Interviewer: The target is the arginine repressor from Planctomycetota: MPGKTRRHSRIRELIASRRVHSQEELGALLASEGLHATQGTLSRDLRELGVLKGPEGYSLPGQTPVREQAPRELERAIRERLVSARQAGNLVILRTAPGHASALAVEVDRAQPEGAVGTVAGDDTVFVAAPSPAKAARLTRLLLSLSASN

The starting minibinder is: SSDEEVAEAIASDRSLLRMLSYPPSGDDAGPRPGESPAERRRRTAIRELREALSGPLRQAEAEQRRRARRRSQ

Designer: Every structure and change in binding here is a model's prediction, not an experimental observation.

Interviewer: The first trial makes I10Y and L53V in the binder. What do the original residues touch?

Designer: Both rest on target Phe127, and Leu53 also meets target Leu91. The variant is predicted to bind far more weakly, and the model cannot place it reliably. Tyrosine may crowd this hydrophobic patch, or valine may fall short of it.

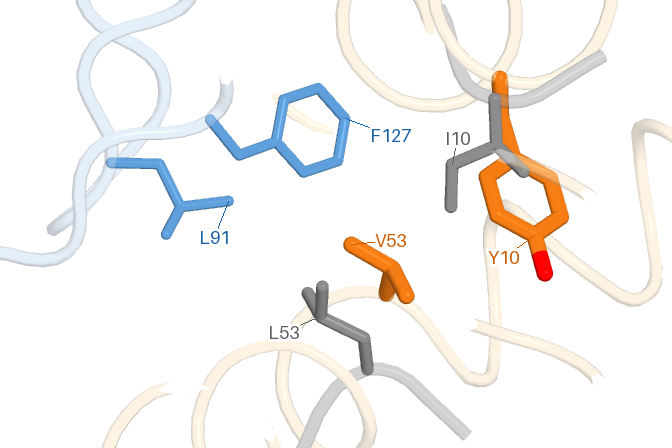
L53V and I10Y beside target Leu91 and Phe127, with old side chains gray, new ones orange and target residues blue. The close-ups each come from a single predicted structure, whose polar contacts are dashed; the text follows the consensus of the predictions, so the two can differ.

Interviewer: What about I10V with P37L?

Designer: Ile10 lies against target Phe127, while Pro37 grazes target Ser32. This ranks lower than the parent, still the starting design. Val10 keeps its contact and Leu37 brushes target Gln112. Binder Arg41 gains hydrogen bonds to the target backbone, but binder Leu53 leaves Phe127, so looser hydrophobic packing may be the cost.

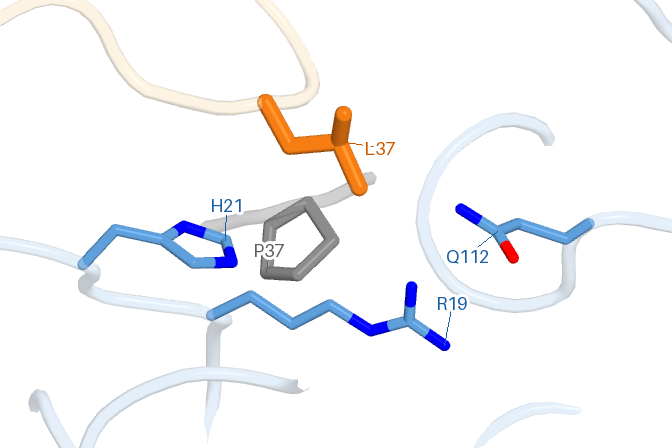
P37L with target Arg19, His21 and Gln112, the old binder overlaid on the new pose.

Interviewer: And D13H with A45L?

Designer: Ala45 has no lasting contact. Asp13 hydrogen-bonds to the backbone of target Asp123, Asp124 and Thr125, and to the Thr125 side chain. Predicted binding is much weaker, with no dependable pose. A carboxylate suits a loop offering backbone NH groups, and histidine probably cannot replace it, though Leu45 may also contribute.

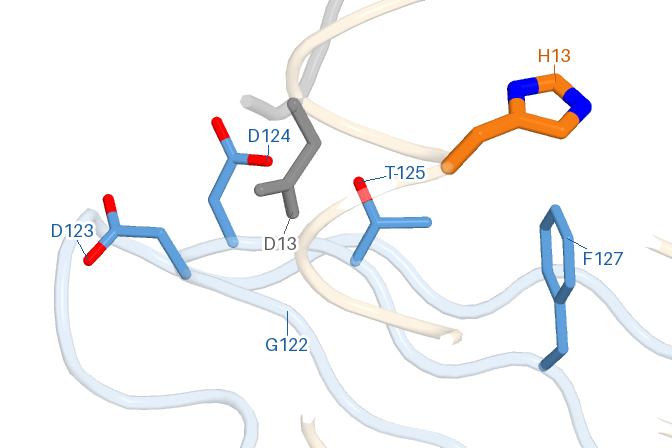
D13H overlaid on the parent's pose, with target residues Gly122 to Thr125 and Phe127.

Interviewer: D13E keeps the charge. How does it fare with R42H?

Designer: Asp13 holds that target loop, whereas Arg42 only skims target Asp109. The pair ranks far lower, and no convincing complex emerges. Charge alone seems insufficient: one extra carbon could put the carboxylate out of register with the loop.

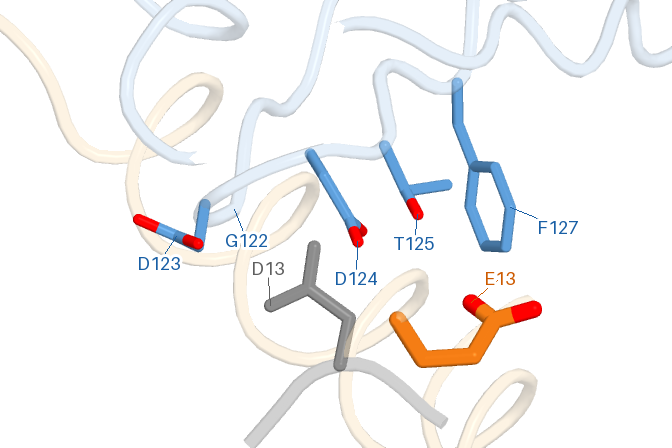
D13E overlaid on the parent's pose, with target residues Gly122 to Thr125 and Phe127.

Interviewer: What happens with D13Y and S36N?

Designer: Ser36 is a loop residue with no regular partner, unlike Asp13 with its hydrogen bonds. By the model, this variant is far less likely to bind, and its placement is uncertain. An aromatic ring is presumably a poor fit where a compact carboxylate sat.

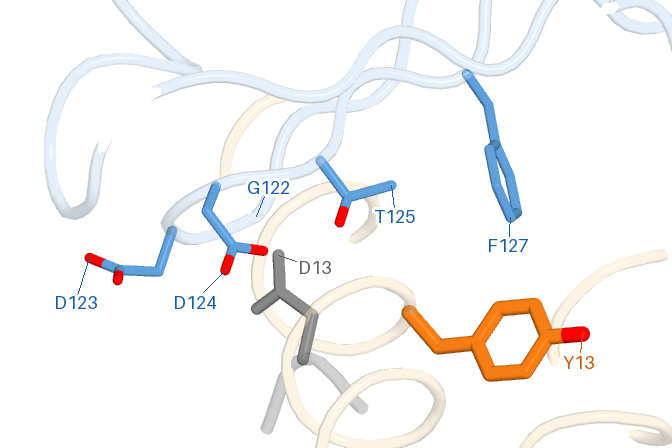
D13Y overlaid on the parent's pose, with target residues Gly122 to Thr125 and Phe127.

Interviewer: Next come R42L and L53F.

Designer: Arg42 is at the fringe of target Asp109, and Leu53 spans target Leu91 and Phe127. Predicted binding is weaker. Leu42 reaches target Val120, but Phe53 keeps only Leu91, while binder Leu49 picks up Phe127. The ring may fit the patch less well, though either mutation could be responsible.

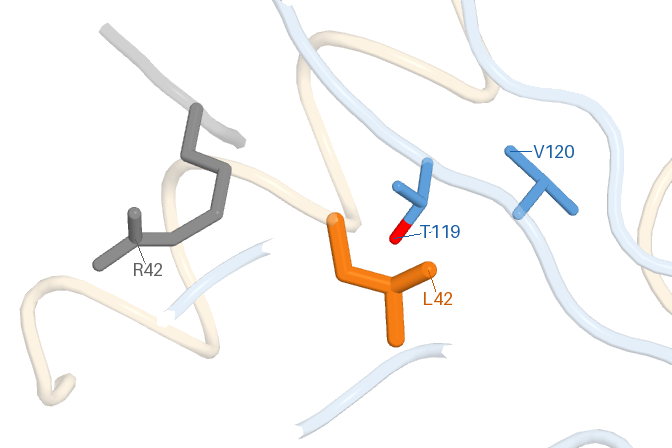
R42L with target Thr119 and Val120, the old binder overlaid on the new pose.

Interviewer: Suppose I10V is paired with S15Q?

Designer: Ile10 touches target Phe127, and Ser15 lies along target Gly122 and Asp123. The variant ranks lower. Both new residues keep those partners, yet binder Leu53 again loses Phe127. That repeat suggests shortening residue 10 unsettles the neighboring packing.

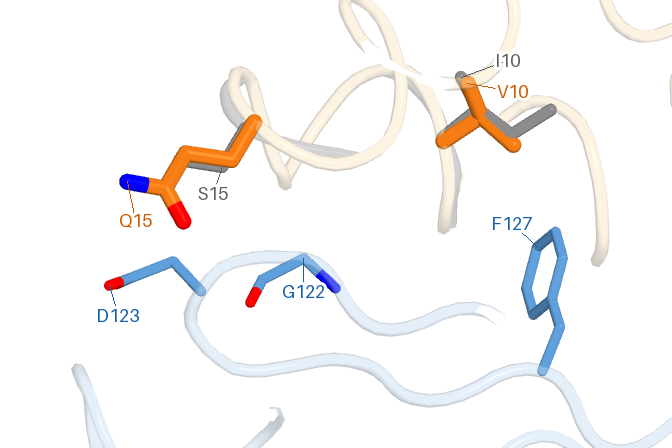
S15Q and I10V with target Gly122, Asp123 and Phe127.

Interviewer: How about P37V and R42E?

Designer: Pro37 and Arg42 make only glancing contact, with target Ser32 and Asp109 respectively. Predicted binding is about the same, so the parent stays. Neither replacement has a steady partner. Even a charge reversal passes here, which suggests these positions contribute little.

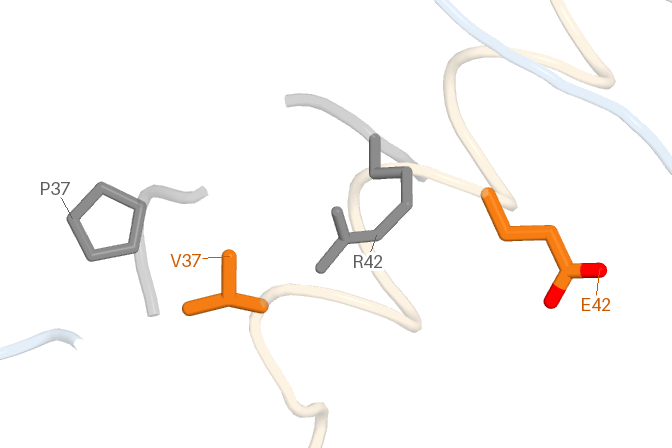
R42E and P37V, the old binder overlaid on the new pose, with no target residue near enough to draw.

Interviewer: What do E8Q and P56A do?

Designer: Neither Glu8, in the first helix, nor Pro56, in the third, has a consistent target contact. The variant is predicted to bind much more tightly and becomes the parent. The new residues also stay off the target, but binder Leu16, Leu49 and Leu53 gain target Ala121, Thr119 and Val120 respectively. Binder Val6 loses target Leu91, and binder Ser15 loses target Asp123.

The effect looks indirect. Replacing proline may regularize the helix, and removing a negative charge may help, but the two cannot be separated.

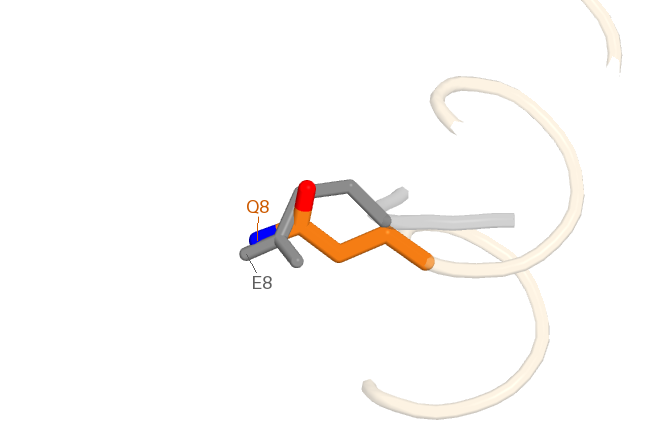
E8Q, with no target residue near enough to draw.

Interviewer: On that parent, what of D13R and E35Q?

Designer: Asp13 still grips the target loop, close to the like charge of target Asp124, and Glu35 has no steady contact. This ranks far lower, with no trustworthy pose. Arginine might seem suited to an acidic loop, but it cannot accept hydrogen bonds from the backbone. Aspartate's length and acceptor oxygens together would explain all four substitutions, although each came with another mutation.

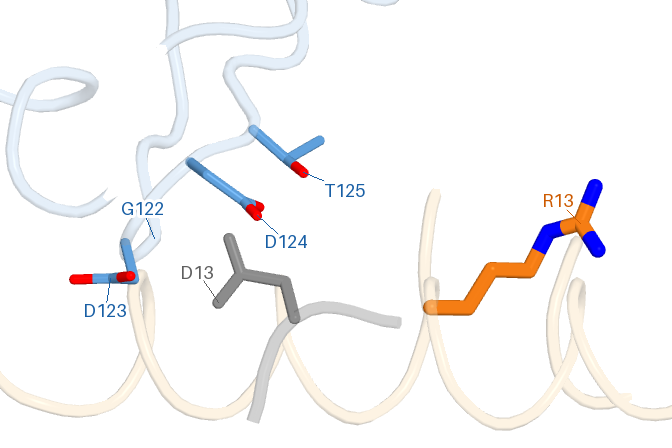
D13R overlaid on the parent's pose, with target residues Gly122 to Thr125.

Interviewer: And E5V with M19I?

Designer: In this parent, Glu5 lightly touches target Arg86, Gln87, Ala88 and Ile93, and Met19 sits on target Val120. Predicted binding is much weaker. Val5 settles against Arg86 and Ala88, while Ile19 only grazes Val120 and target Ala121. Binder Leu16 and Leu49 also lose contacts. Valine cannot complement arginine's charge, and isoleucine lacks methionine's reach, so either could matter.

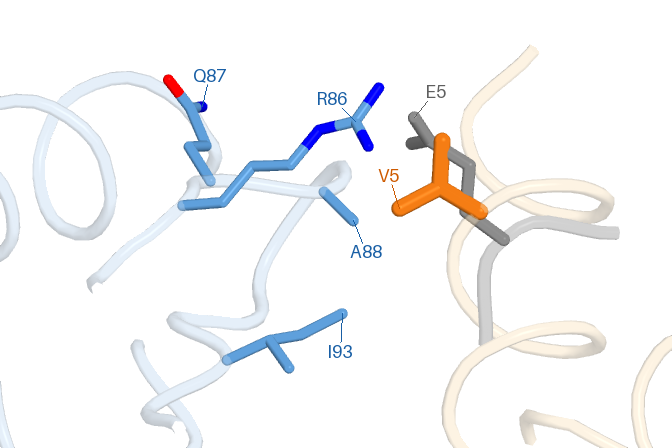
E5V with target Arg86, Gln87, Ala88 and Ile93.

Interviewer: Where do S2G and R50S lead?

Designer: Ser2 rests on target Ala88, and Arg50 brushes target Val120. The model finds this variant far less likely to bind. Gly2 hardly reaches Ala88, and Ser50 has no steady partner. Binder Leu16 loses target Ala121, and binder Leu49 loses target Thr119 and Ala129, despite gains nearby. Both replacements favor helices less, which might loosen the binding face.

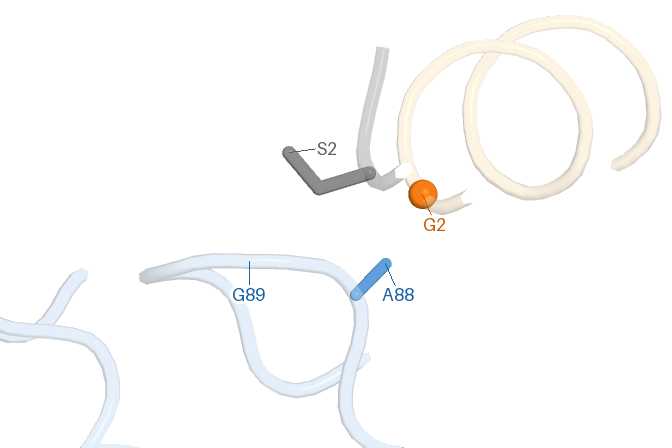
S2G with target Ala88 and Gly89.

Interviewer: What about P33S and A45P?

Designer: Pro33 is in a loop with no lasting contact, and Ala45, in the third helix, skims target Val117. The pair ranks much lower. The binder shifts, and Ser33 hydrogen-bonds through the backbone with target Ser102 and meets target Ala103. Pro45 has no steady contact, and binder Leu53 trades target Val120 for Leu91. Proline plausibly distorts the helix carrying these hydrophobic residues.

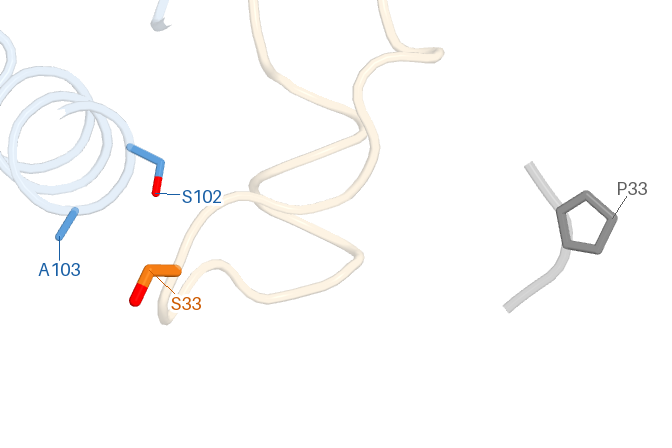
P33S with target Ser102 and Ala103, the old binder overlaid on the new pose.

Interviewer: How does I10V do with L53I?

Designer: Both original residues touch target Phe127, and Leu53 now also covers target Val120. The variant is predicted to bind far more weakly. Both replacements keep Phe127, but Ile53 loses Val120, and a new salt bridge from binder Arg42 to target Asp109 does not compensate. Two altered shapes on one patch may fit poorly, though the contacts hardly explain so large a drop.

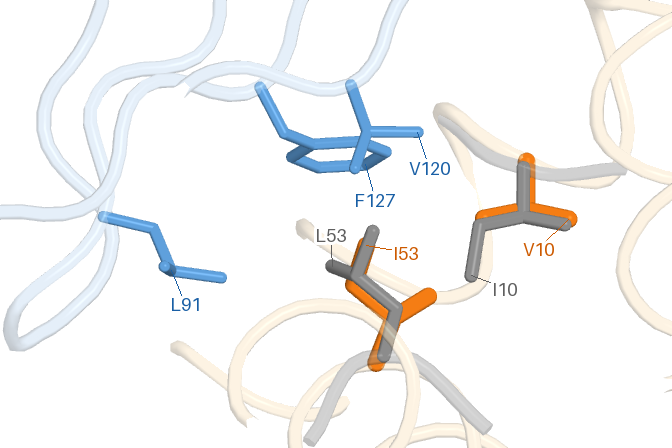
L53I and I10V with target Leu91, Val120 and Phe127.

Interviewer: And L49I with L53N?

Designer: Leu49 lies on target Thr119, Val120 and Ala129, and Leu53 on target Val120 and Phe127. Predicted binding is stronger, and this becomes the parent. The pose shifts, letting Ile49 cover target Leu91, Val120 and Phe127, while Asn53 just grazes Leu91. Binder Val6 regains Leu91, binder Leu20 reaches Phe127, and binder Arg41 forms a salt bridge with target Asp109. Binder Leu16 gives up target Ala121 and Gly122.

Ile49 appears to take over Leu53's role, which could explain why a polar residue is acceptable at 53. Neither mutation can be credited alone.

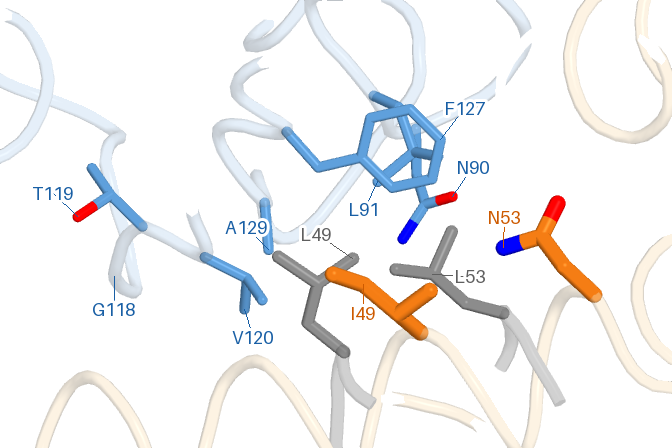
L49I and L53N with target Asn90, Leu91, Gly118, Thr119, Val120, Phe127 and Ala129.

Interviewer: What do G34Y and R42S change?

Designer: Gly34 brushes target Ser32, and Arg42 brushes target Thr119 and Val120. The ranking is essentially unchanged, and the parent is kept. Tyr34 finds no steady partner, while Ser42 hydrogen-bonds to the Thr119 backbone. Binder Leu16 replaces binder Ile49 on Val120, so gains and losses may cancel.

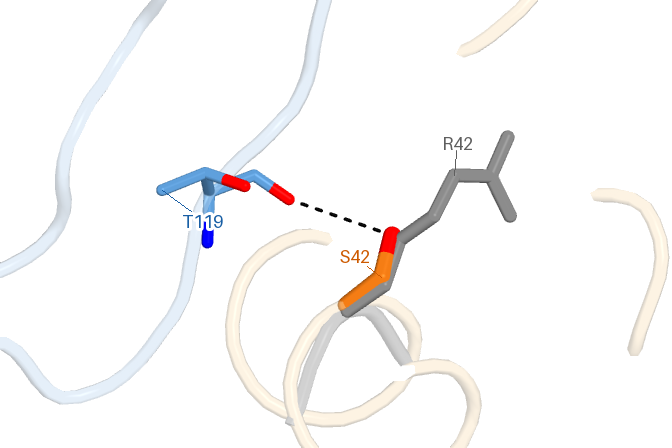
R42S with target Thr119.

Interviewer: And A45G with A52V?

Designer: Ala45 now nestles against target Gly118, and Ala52 has no regular contact. This variant is much less likely to bind, by the model. Gly45 scarcely touches Gly118, and Val52 only skims target Asn90, although binder Leu16 and Asn53 gain some packing. Alanine's methyl probably suits the close approach to glycine, and both replacements could weaken the helix.

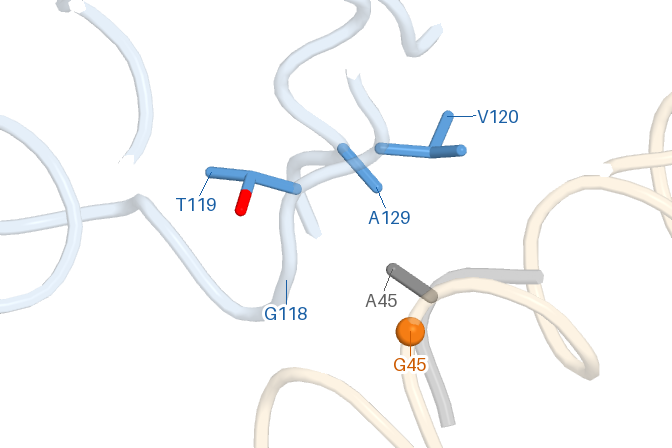
A45G with target Gly118, Thr119, Val120 and Ala129.

Interviewer: Which design is best overall?

Designer: The one carrying E8Q, P56A, L49I and L53N, which ranks far above the start and has a confidently predicted interface. Its sequence is: SSDEEVAQAIASDRSLLRMLSYPPSGDDAGPRPGESPAERRRRTAIREIREANSGALRQAEAEQRRRARRRSQ

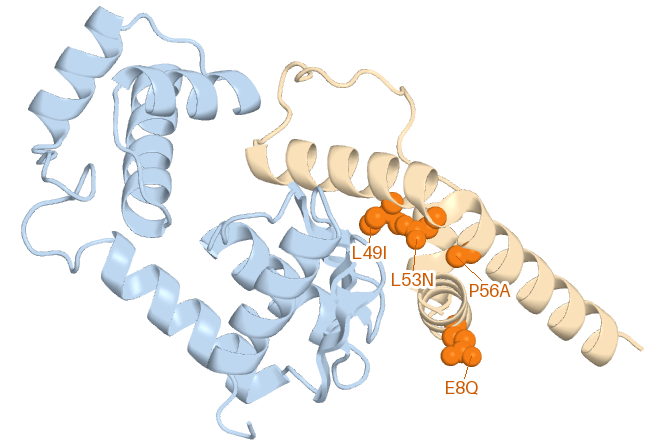
The final complex, with the target pale blue, the binder pale orange and the side chains that differ from the start as orange spheres.

Interviewer: What does this target want from a binder?

Designer: The predictions favor aspartate at binder position 13, hydrogen-bonded to the target loop from Asp123 to Thr125. They also favor well-fitted hydrophobic side chains over target Leu91, Ile93, Val120 and Phe127, supplied by binder Val6, Ala9, Ile10, Leu16, Met19, Leu20, Ile46 and Ile49. Binder Ala45 fits against target Gly118. At the edges, binder Ser2 meets target Ala88, and binder Glu5 and Arg41 pair with target Arg86 and Asp109.

Binder positions 34, 37 and 42 look tolerant, and 53 can be polar alongside Ile49. Positions off the interface deserve attention too, as Gln8 with Ala56 shows. Because the mutations came in pairs, the cautions are inferences: avoid replacing Asp13, resizing Ile10, or putting proline or glycine in the contacting part of the third helix.